# Reading a Nanobody Interface on a RelE/StbE-Family Toxin

The target is a bacterial type II toxin-antitoxin system mRNA interferase toxin of the RelE/StbE family, and the binder is a nanobody.

Target sequence: MLKLSYTSQFKRDYKRYEHNKTVVDALQEALNKLITEIPLPAKYKDHQLKGNLNNCRECHLTPDVLLLYRIQDEVLILVRIGTHSNLFN

Starting nanobody sequence: QVQLVESGGGLVQAGGSLRLSCAASGNISIYYIMGWYRQTPGSQRELVATIEGVAGRFAGNTNYVDSVKGRFTISGDNAKNTVYLQMSSLKPEDTAVYYCNLDDKLAEDPAEGNYWGQGTQVTVSS

Structure prediction before any mutation:
Amino acid sequence: MLKLSYTSQFKRDYKRYEHNKTVVDALQEALNKLITEIPLPAKYKDHQLKGNLNNCRECHLTPDVLLLYRIQDEVLILVRIGTHSNLFN
Amino acid sequence: QVQLVESGGGLVQAGGSLRLSCAASGNISIYYIMGWYRQTPGSQRELVATIEGVAGRFAGNTNYVDSVKGRFTISGDNAKNTVYLQMSSLKPEDTAVYYCNLDDKLAEDPAEGNYWGQGTQVTVSS
């Protein structure tokens, strides 16, 4: 299994969603698959980001809420969670 | 808020075995540490063993205090949100109240994310 880590920004972002059952359930499923290195189901639309974030991946926990993460040195790093506008504006 | 319910304590002869259980319920975070601490009268609580919980799975990252290594095993049942402490080769010095703990690693305030059970007495007679 990969080790889990998170950024301080992820921890702050997560507070907005910690009581949102739909988002938390999707995050739990995604993390279970990511830490065991099982591909995410297609509904997550998992893909690599481009440009200066090309070491990161993005997946959709819900239609509106995204998880940004990267895998480096056998560590799964949770980078950010939020809406497209919150993350990319 | 998380509730922790311990069970499995009791009286056992030296060399015997016990299994402690701690069932967790409530709003359990996606990243936490669960574990067992023990305390004798007049002393501070001592870490016994911990296990990491990630996304509803007990990840297998475990820690033990040196005095119990090789004798105690911590494990978890993901489906029941329950942590076990299998205690073997028990010694009289293992006599203590054993407390279950859950530490939510994503809680904003560390004090808000730290939960304790009521404790269960383990008594090892010679």

The structures and the direction of every change in binding were computed, and none has been confirmed by measurement. Residues are numbered sequentially along each chain.

## The strand face and the edge of CDR2

The starting nanobody served as the first parent sequence. The first variant, R57S/K105H, changed two loops at once. In CDR2, the binder's R57 lay against target N32; in CDR3, K105 made a hydrogen bond to target Y6 through its backbone. In silico, the R57S/K105H variant's affinity declined relative to the parent sequence. Neither new residue was placed confidently, so the contacts do not show which replacement did the harm. Serine is shorter than arginine and uncharged, which may have cost contact with N32. The parent sequence stayed as it was.

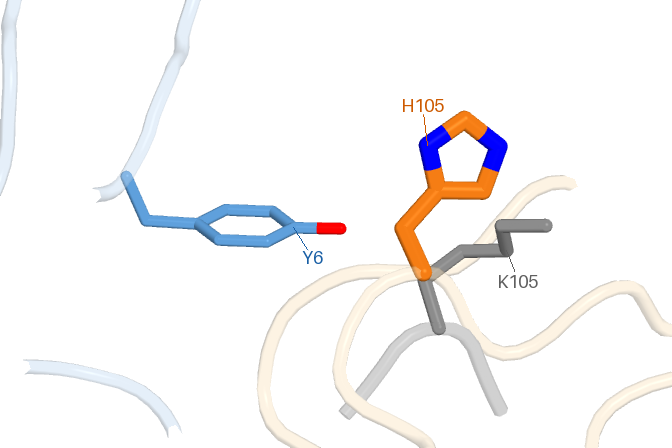
K105H in close-up, with the old side chain in gray, the new one in orange and target residue Y6 in blue. These views use one predicted model apiece and draw its polar contacts as dashes; some don't hold up in repeat predictions, and the text doesn't count them.

The next variant, Y31I, altered CDR1, where the binder's Y31 rested on target strand residues L4 and Y6. Following Y31I, the modelled complex with the target was about equally stable. I31 kept both contacts, and R57 gained a hydrogen bond to target N32. Isoleucine is nonpolar, as is L4, which may be why the aromatic ring could be spared. With no clear gain, Y31 was retained.

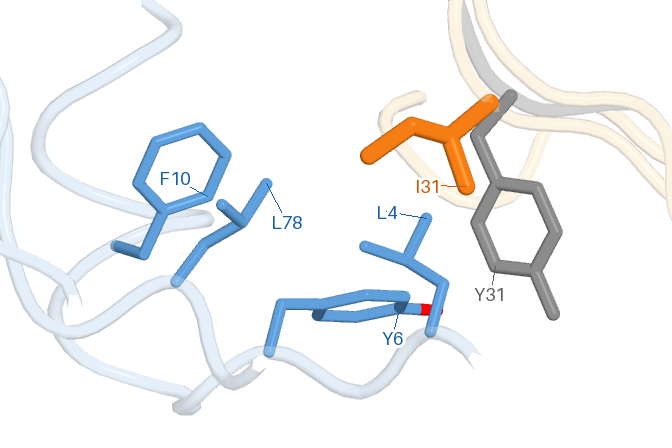
Y31I in close-up, with target residues L4, Y6, F10 and L78.

G56D/L106Y paired a CDR2 replacement with one in CDR3. G56 made only marginal contact with target Q28, whereas L106 sat against the aromatic residues Y6 and Y14. Incorporating G56D/L106Y was predicted to reduce affinity. Neither new side chain had a reliable position in the model. Aspartate brings a charge and tyrosine brings bulk and a hydroxyl group, and either might have been at fault; the pair alone cannot say. Both replacements were dropped.

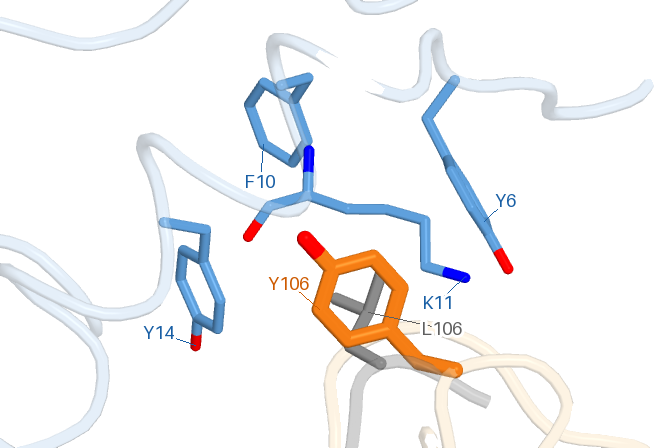
L106Y in close-up, with target residues Y6, F10, K11 and Y14.

V54G stripped a side chain from CDR2. The binder's V54 had nestled against two nonpolar target residues, L4 on a strand and I35 on a helix. By the computed ranking, the V54G variant probably bound less strongly. No dependable contacts could be assigned to G54. Since glycine has no side chain, the likely reason is lost nonpolar contact with L4 and I35. V54 remained in the parent sequence.

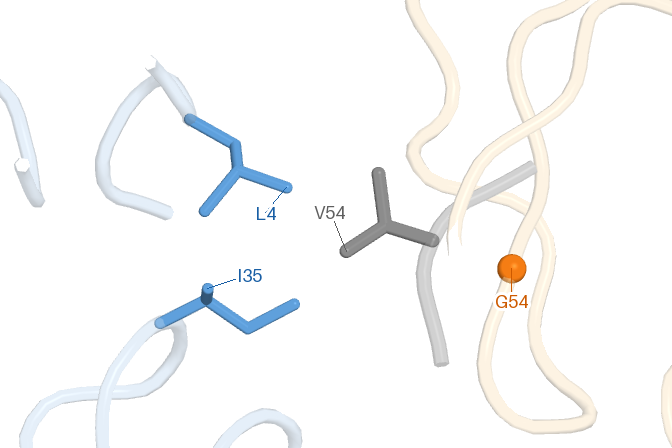
V54G laid onto the earlier design's pose, with target residues L4 and I35.

## CDR1 and the helix-facing residues

Y31D/E108D put aspartate at two positions. Y31 touched L4 and Y6, as before, while E108 in CDR3 formed a salt bridge with target K15. Under Y31D/E108D, the predicted affinity of this binder hardly moved. D31 made a hydrogen bond to Y6 but no longer reached L4, and D108 preserved the salt bridge, as its matching negative charge would allow. Elsewhere, V54 lost I35 and K105 lost its backbone hydrogen bond to Y6. Gains and losses may have offset one another. The parent sequence was not changed.

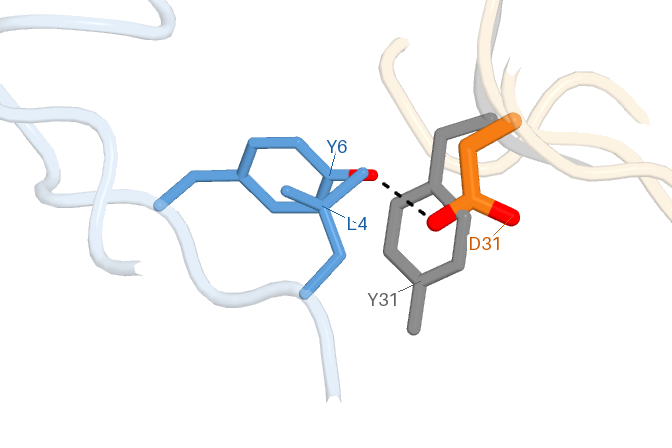
Y31D in close-up, with target residues L4 and Y6.

I30R/A55F addressed the target's helices. In CDR1, I30 contacted Y14, L27 and Q28; in CDR2, A55 contacted Q28 and L31 and made a backbone hydrogen bond to N32. In silico, the I30R/A55F variant's affinity fell below that of the parent sequence. The model settled on no trustworthy position for either residue. Arginine adds charge beside nonpolar L27, and phenylalanine is far larger than alanine; both are plausible causes, but they were not separated. I30 and A55 were kept.

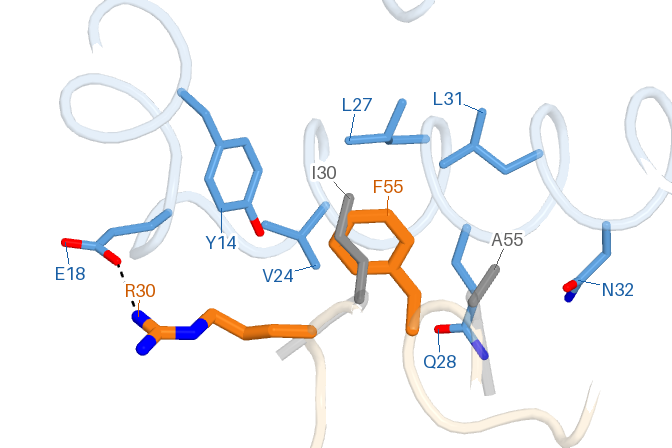
I30R and A55F in close-up, with target residues Y14, E18, V24, L27, Q28, L31 and N32.

A107T modified a CDR3 residue that made only slight contact with target K11. Following A107T, the complex with the target was predicted to be about as stable as before. T107 had the same slight contact, although V54 now also met L31. Threonine is small and uncharged, so it probably offered K11 little that alanine had not. A107 stayed in place.

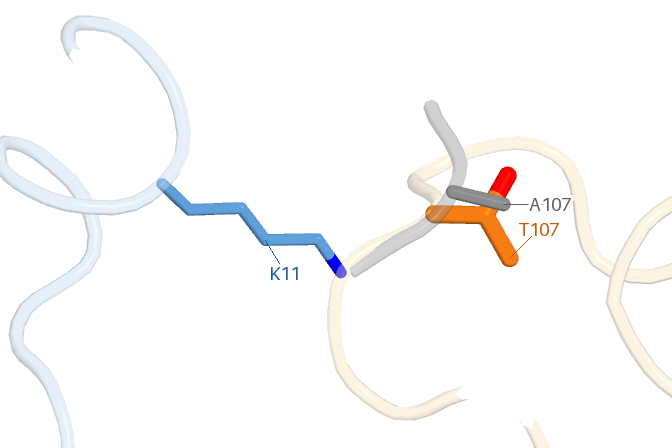
A107T in close-up, with target residue K11.

L106Y, seen earlier beside G56D, was then modelled alone. L106 still bridged target residues Y6 and Y14. Incorporating L106Y was predicted to reduce affinity. Y106 had no well-defined contacts, but the result shows that this replacement was unfavorable without G56D. Tyrosine's greater size and polar hydroxyl group may suit the site less well than leucine. L106 was retained.

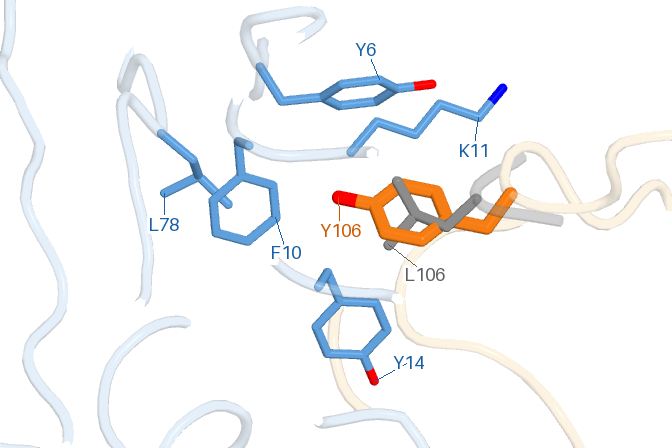
L106Y in close-up, with target residues Y6, F10, K11, Y14 and L78.

## The start of CDR1 and its neighbors

S29P fell in CDR1 at a residue with no lasting contact to the target. The S29P variant probably bound much more strongly, according to the computed ranking. P29 did not touch the target either. Instead, I30 gained V24, A55 gained side-chain contact with N32, and R57 gained a hydrogen bond to N32. Proline restricts the backbone, so it may have steadied the loop, though the contacts do not prove this. S29P was carried forward into a new parent sequence.

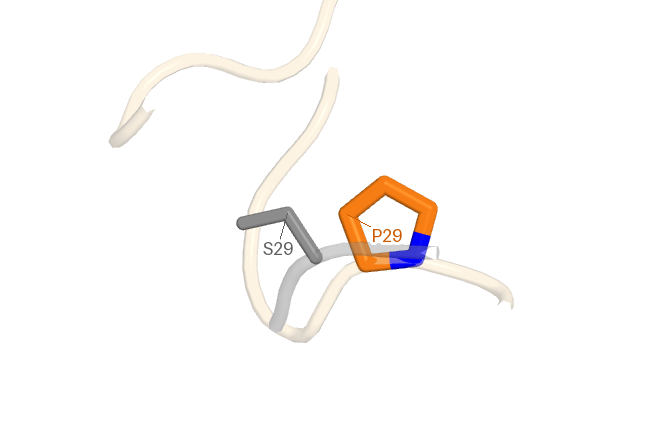
S29P in close-up, with no target residue close enough to be drawn.

A55L/R57S returned to CDR2. A55 now met Q28, L31 and N32 and kept its backbone hydrogen bond to N32; R57 touched M1, N32 and T36 and also hydrogen-bonded to N32. Under A55L/R57S, the predicted affinity of this binder moved sharply downward. Neither replacement could be located with confidence. Leucine may have been too large for the space alanine filled, while serine is too short to replace arginine's full reach. Their shares remain unknown, and P29 stayed in a parent sequence with A55 and R57.

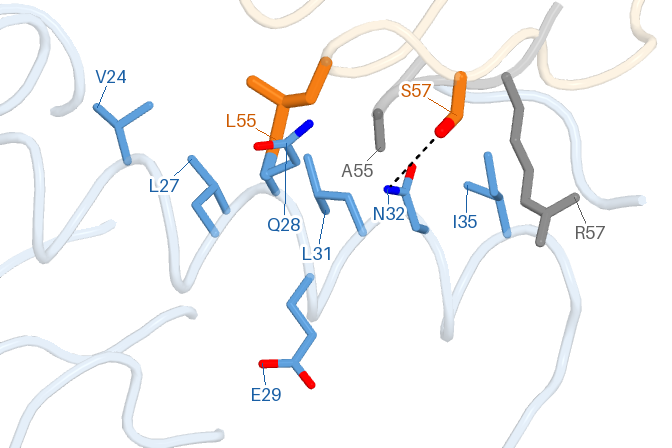
A55L and R57S in close-up, with target residues V24, L27, Q28, E29, L31, N32 and I35.

A107S tried another small polar residue beside K11, which A107 still only grazed. In silico, the A107S variant's affinity was on par with that of the parent sequence. S107 made the same weak contact, and I30 gained Q28. Serine, like threonine, carries no charge to pair with a charged neighbor, which may explain the flat result. The parent sequence kept A107.

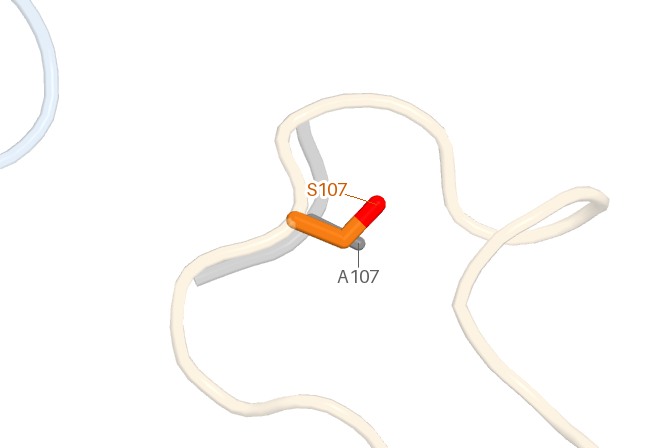
A107S in close-up, with no target residue close enough to be drawn.

L106Y was next tested in the P29 background, where L106 touched Y6, F10 and Y14. Following L106Y, the modelled complex with the target was far less stable. Y106 again lacked a firm position. The repeated loss is consistent with a site that favors leucine's smaller, wholly nonpolar side chain. L106 was kept.

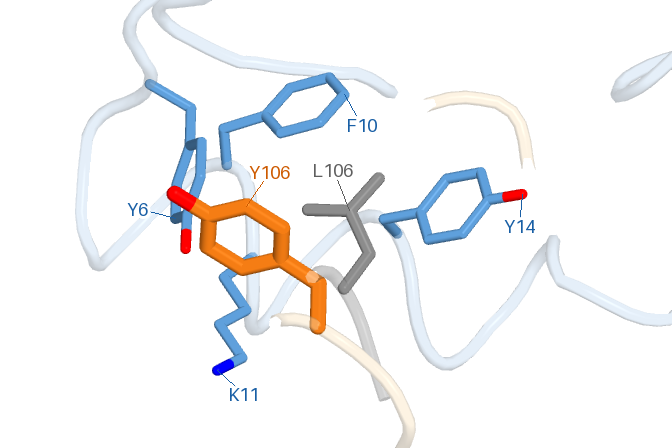
L106Y laid onto the earlier design's pose, with target residues Y6, F10, K11 and Y14.

Y31I/K105F joined CDR1 to CDR3. Y31 lay on L4 and Y6, and K105 supplied its backbone hydrogen bond to Y6. Incorporating Y31I/K105F was predicted to reduce affinity greatly. Neither residue's new contacts were reliable. Because Y31I alone had been neutral in the earlier background, the bulky aromatic K105F is the likelier cause, but this pair does not isolate it. Y31 and K105 were both retained.

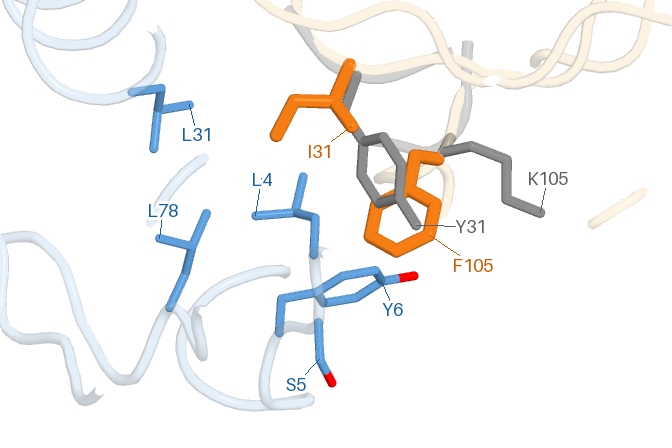
Y31I and K105F in close-up, with target residues L4, S5, Y6, L31 and L78.

## The helix face and M1

I30V/A59V made two nonpolar replacements. I30 in CDR1 contacted Y14, V24 and L27, while A59 in CDR2 only skimmed target M1. The I30V/A59V variant probably bound more strongly, on the computed evidence. V30 met L27 and Q28, and V59 made fuller contact with M1. Valine is larger than alanine and nonpolar, which plausibly suits M1, but the pair leaves the credit unassigned. Both replacements entered the parent sequence.

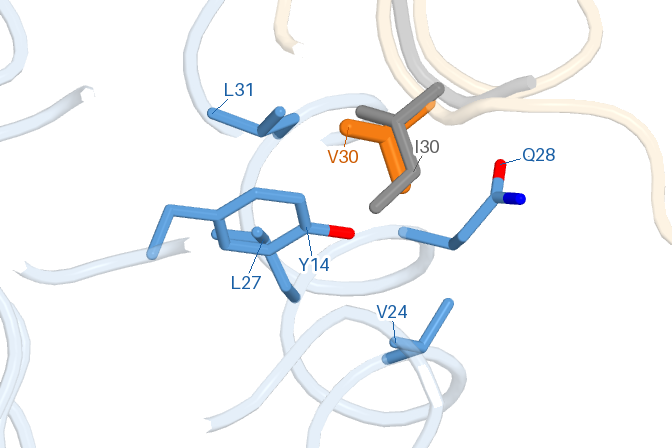
I30V in close-up, with target residues Y14, V24, L27, Q28 and L31.

A55V/V59A enlarged one CDR2 residue and trimmed another. A55 touched Q28, L31 and N32 and made its backbone hydrogen bond to N32; V59 covered M1. Under A55V/V59A, the predicted affinity of this binder dropped steeply. V55 kept only Q28, losing L31 and both kinds of contact with N32, and A59 was left with a trace of contact to M1. Valine's extra bulk may have disturbed the fit at position 55, while the smaller A59 gave up nonpolar contact. The two effects were not separated, and A55 and V59 stayed.

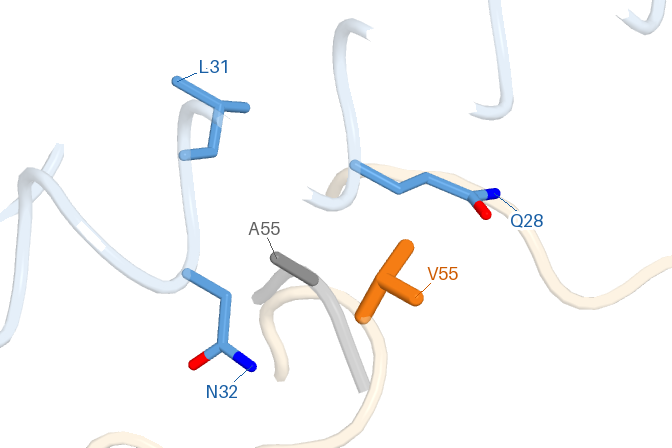
A55V in close-up, with target residues Q28, L31 and N32.

V30N/L106Y combined a polar CDR1 residue with the CDR3 tyrosine. V30 contacted L27 and Q28; L106 contacted Y6, F10 and Y14. In silico, the V30N/L106Y variant's affinity was far lower than that of the parent sequence. No contacts could be assigned with confidence to N30 or Y106. L106Y had been unfavorable alone, so it probably contributed here; the effect of polar N30 beside nonpolar L27 remains unresolved. Neither replacement was adopted.

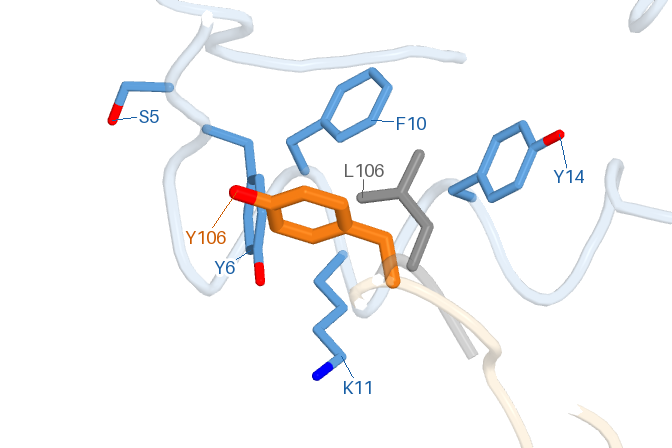
L106Y laid onto the earlier design's pose, with target residues S5, Y6, F10, K11 and Y14.

## The charged helix and the neighboring strand

A107K placed a positive charge in CDR3 where A107 had only brushed K11. Following A107K, the complex with the target was predicted to be more stable. K107 formed a salt bridge with target E18. The opposite charges offer a ready explanation, and one consistent with the flat results for uncharged threonine and serine. K107 joined the parent sequence.

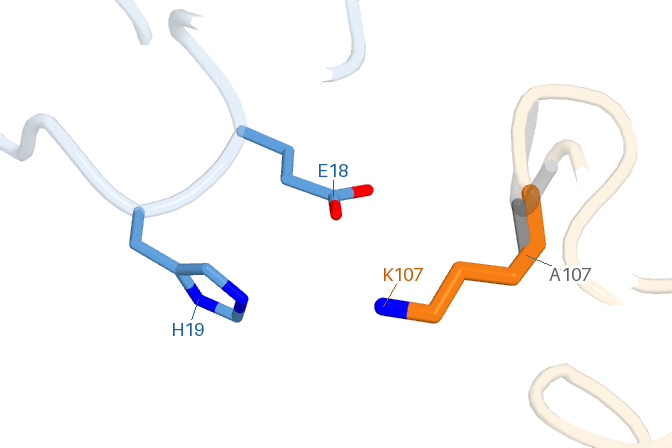
A107K in close-up, with target residues E18 and H19.

Y31I/E108I replaced two polar side chains with nonpolar ones. Y31 touched L4 and Y6, and its side chain hydrogen-bonded to the backbone of L4; E108 held its salt bridge with K15. Incorporating Y31I/E108I was predicted to boost affinity. I31 kept L4 and Y6, while I108 gave up the salt bridge but lay against K11, R12 and K15. Isoleucine may have met the nonpolar stretches of those long side chains. Y31I had been neutral alone, which points toward E108I without proving it. Both replacements were carried forward.

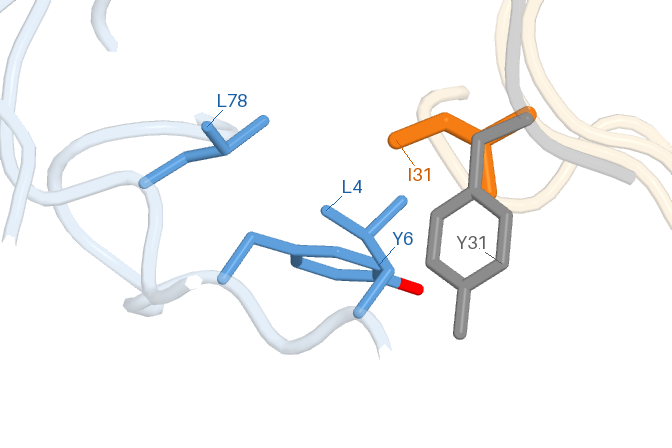
Y31I in close-up, with target residues L4, Y6 and L78.

K105L changed the CDR3 residue whose backbone hydrogen-bonded to Y6. The K105L variant probably bound about as strongly as the parent sequence, as far as the model could tell. L105 kept the backbone hydrogen bond to Y6 and added one to K11. Since the backbone made these bonds, the lysine side chain was probably not essential. K105 was retained.

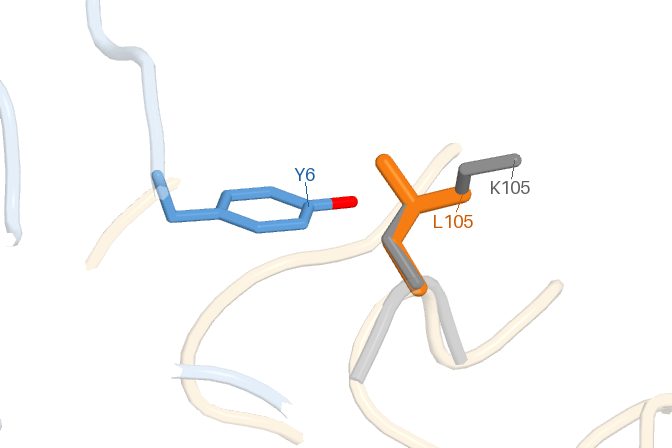
K105L in close-up, with target residue Y6.

## The complete interface

The overall best was therefore the Y31I/E108I variant, which also carried S29P, I30V, A59V and A107K. It was predicted to bind far more strongly than the starting nanobody, through a confidently modelled interface.

Final nanobody sequence: QVQLVESGGGLVQAGGSLRLSCAASGNIPVIYIMGWYRQTPGSQRELVATIEGVAGRFVGNTNYVDSVKGRFTISGDNAKNTVYLQMSSLKPEDTAVYYCNLDDKLKIDPAEGNYWGQGTQVTVSS

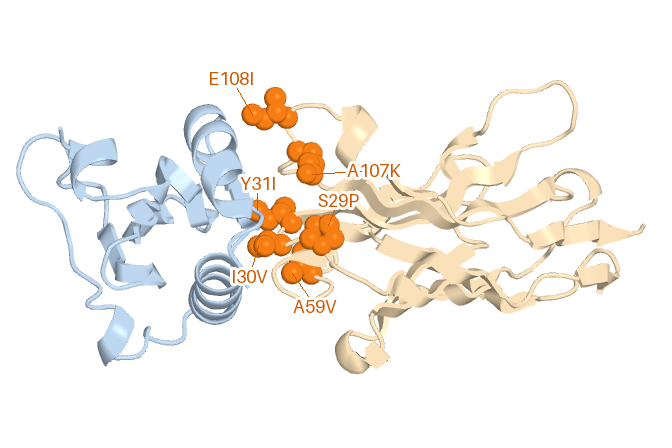
The whole final complex, with the target in pale blue, the binder in pale orange and the side chains that differ from the start as orange spheres.

## What this target wants from a binder

The predictions favor a nonpolar CDR1 and CDR2 surface against the target's strand and helices. At position 30, isoleucine and valine both served; arginine and asparagine appeared only in losing pairs, so their separate costs are unknown. Position 31 was tolerant, and isoleucine sufficed against L4 and Y6. Position 54 needs a side chain such as valine for L4, L31 and I35, and glycine should be avoided.

Position 55 is best left as alanine, beside Q28, L31 and N32. Valine, leucine and phenylalanine all accompanied losses, though always with a second replacement. Arginine at 57 is favored for its reach to M1, N32 and T36; serine there was likewise tested only in pairs. Valine at 59 is a reasonable partner for M1, with the same caution.

In CDR3, leucine at 106 is the clearest requirement, set among Y6, F10 and Y14: tyrosine was predicted to weaken binding even as the only change. Position 105 contributes through its backbone and tolerated leucine, whereas histidine and phenylalanine remain doubtful. Lysine at 107 suits E18, while small uncharged residues added nothing clear. At 108, an acidic residue can pair with K15, but the predictions lean toward isoleucine along K11, R12 and K15. Finally, proline at 29 was strongly favored without touching the target, a reminder that a residue outside the contact surface can still matter.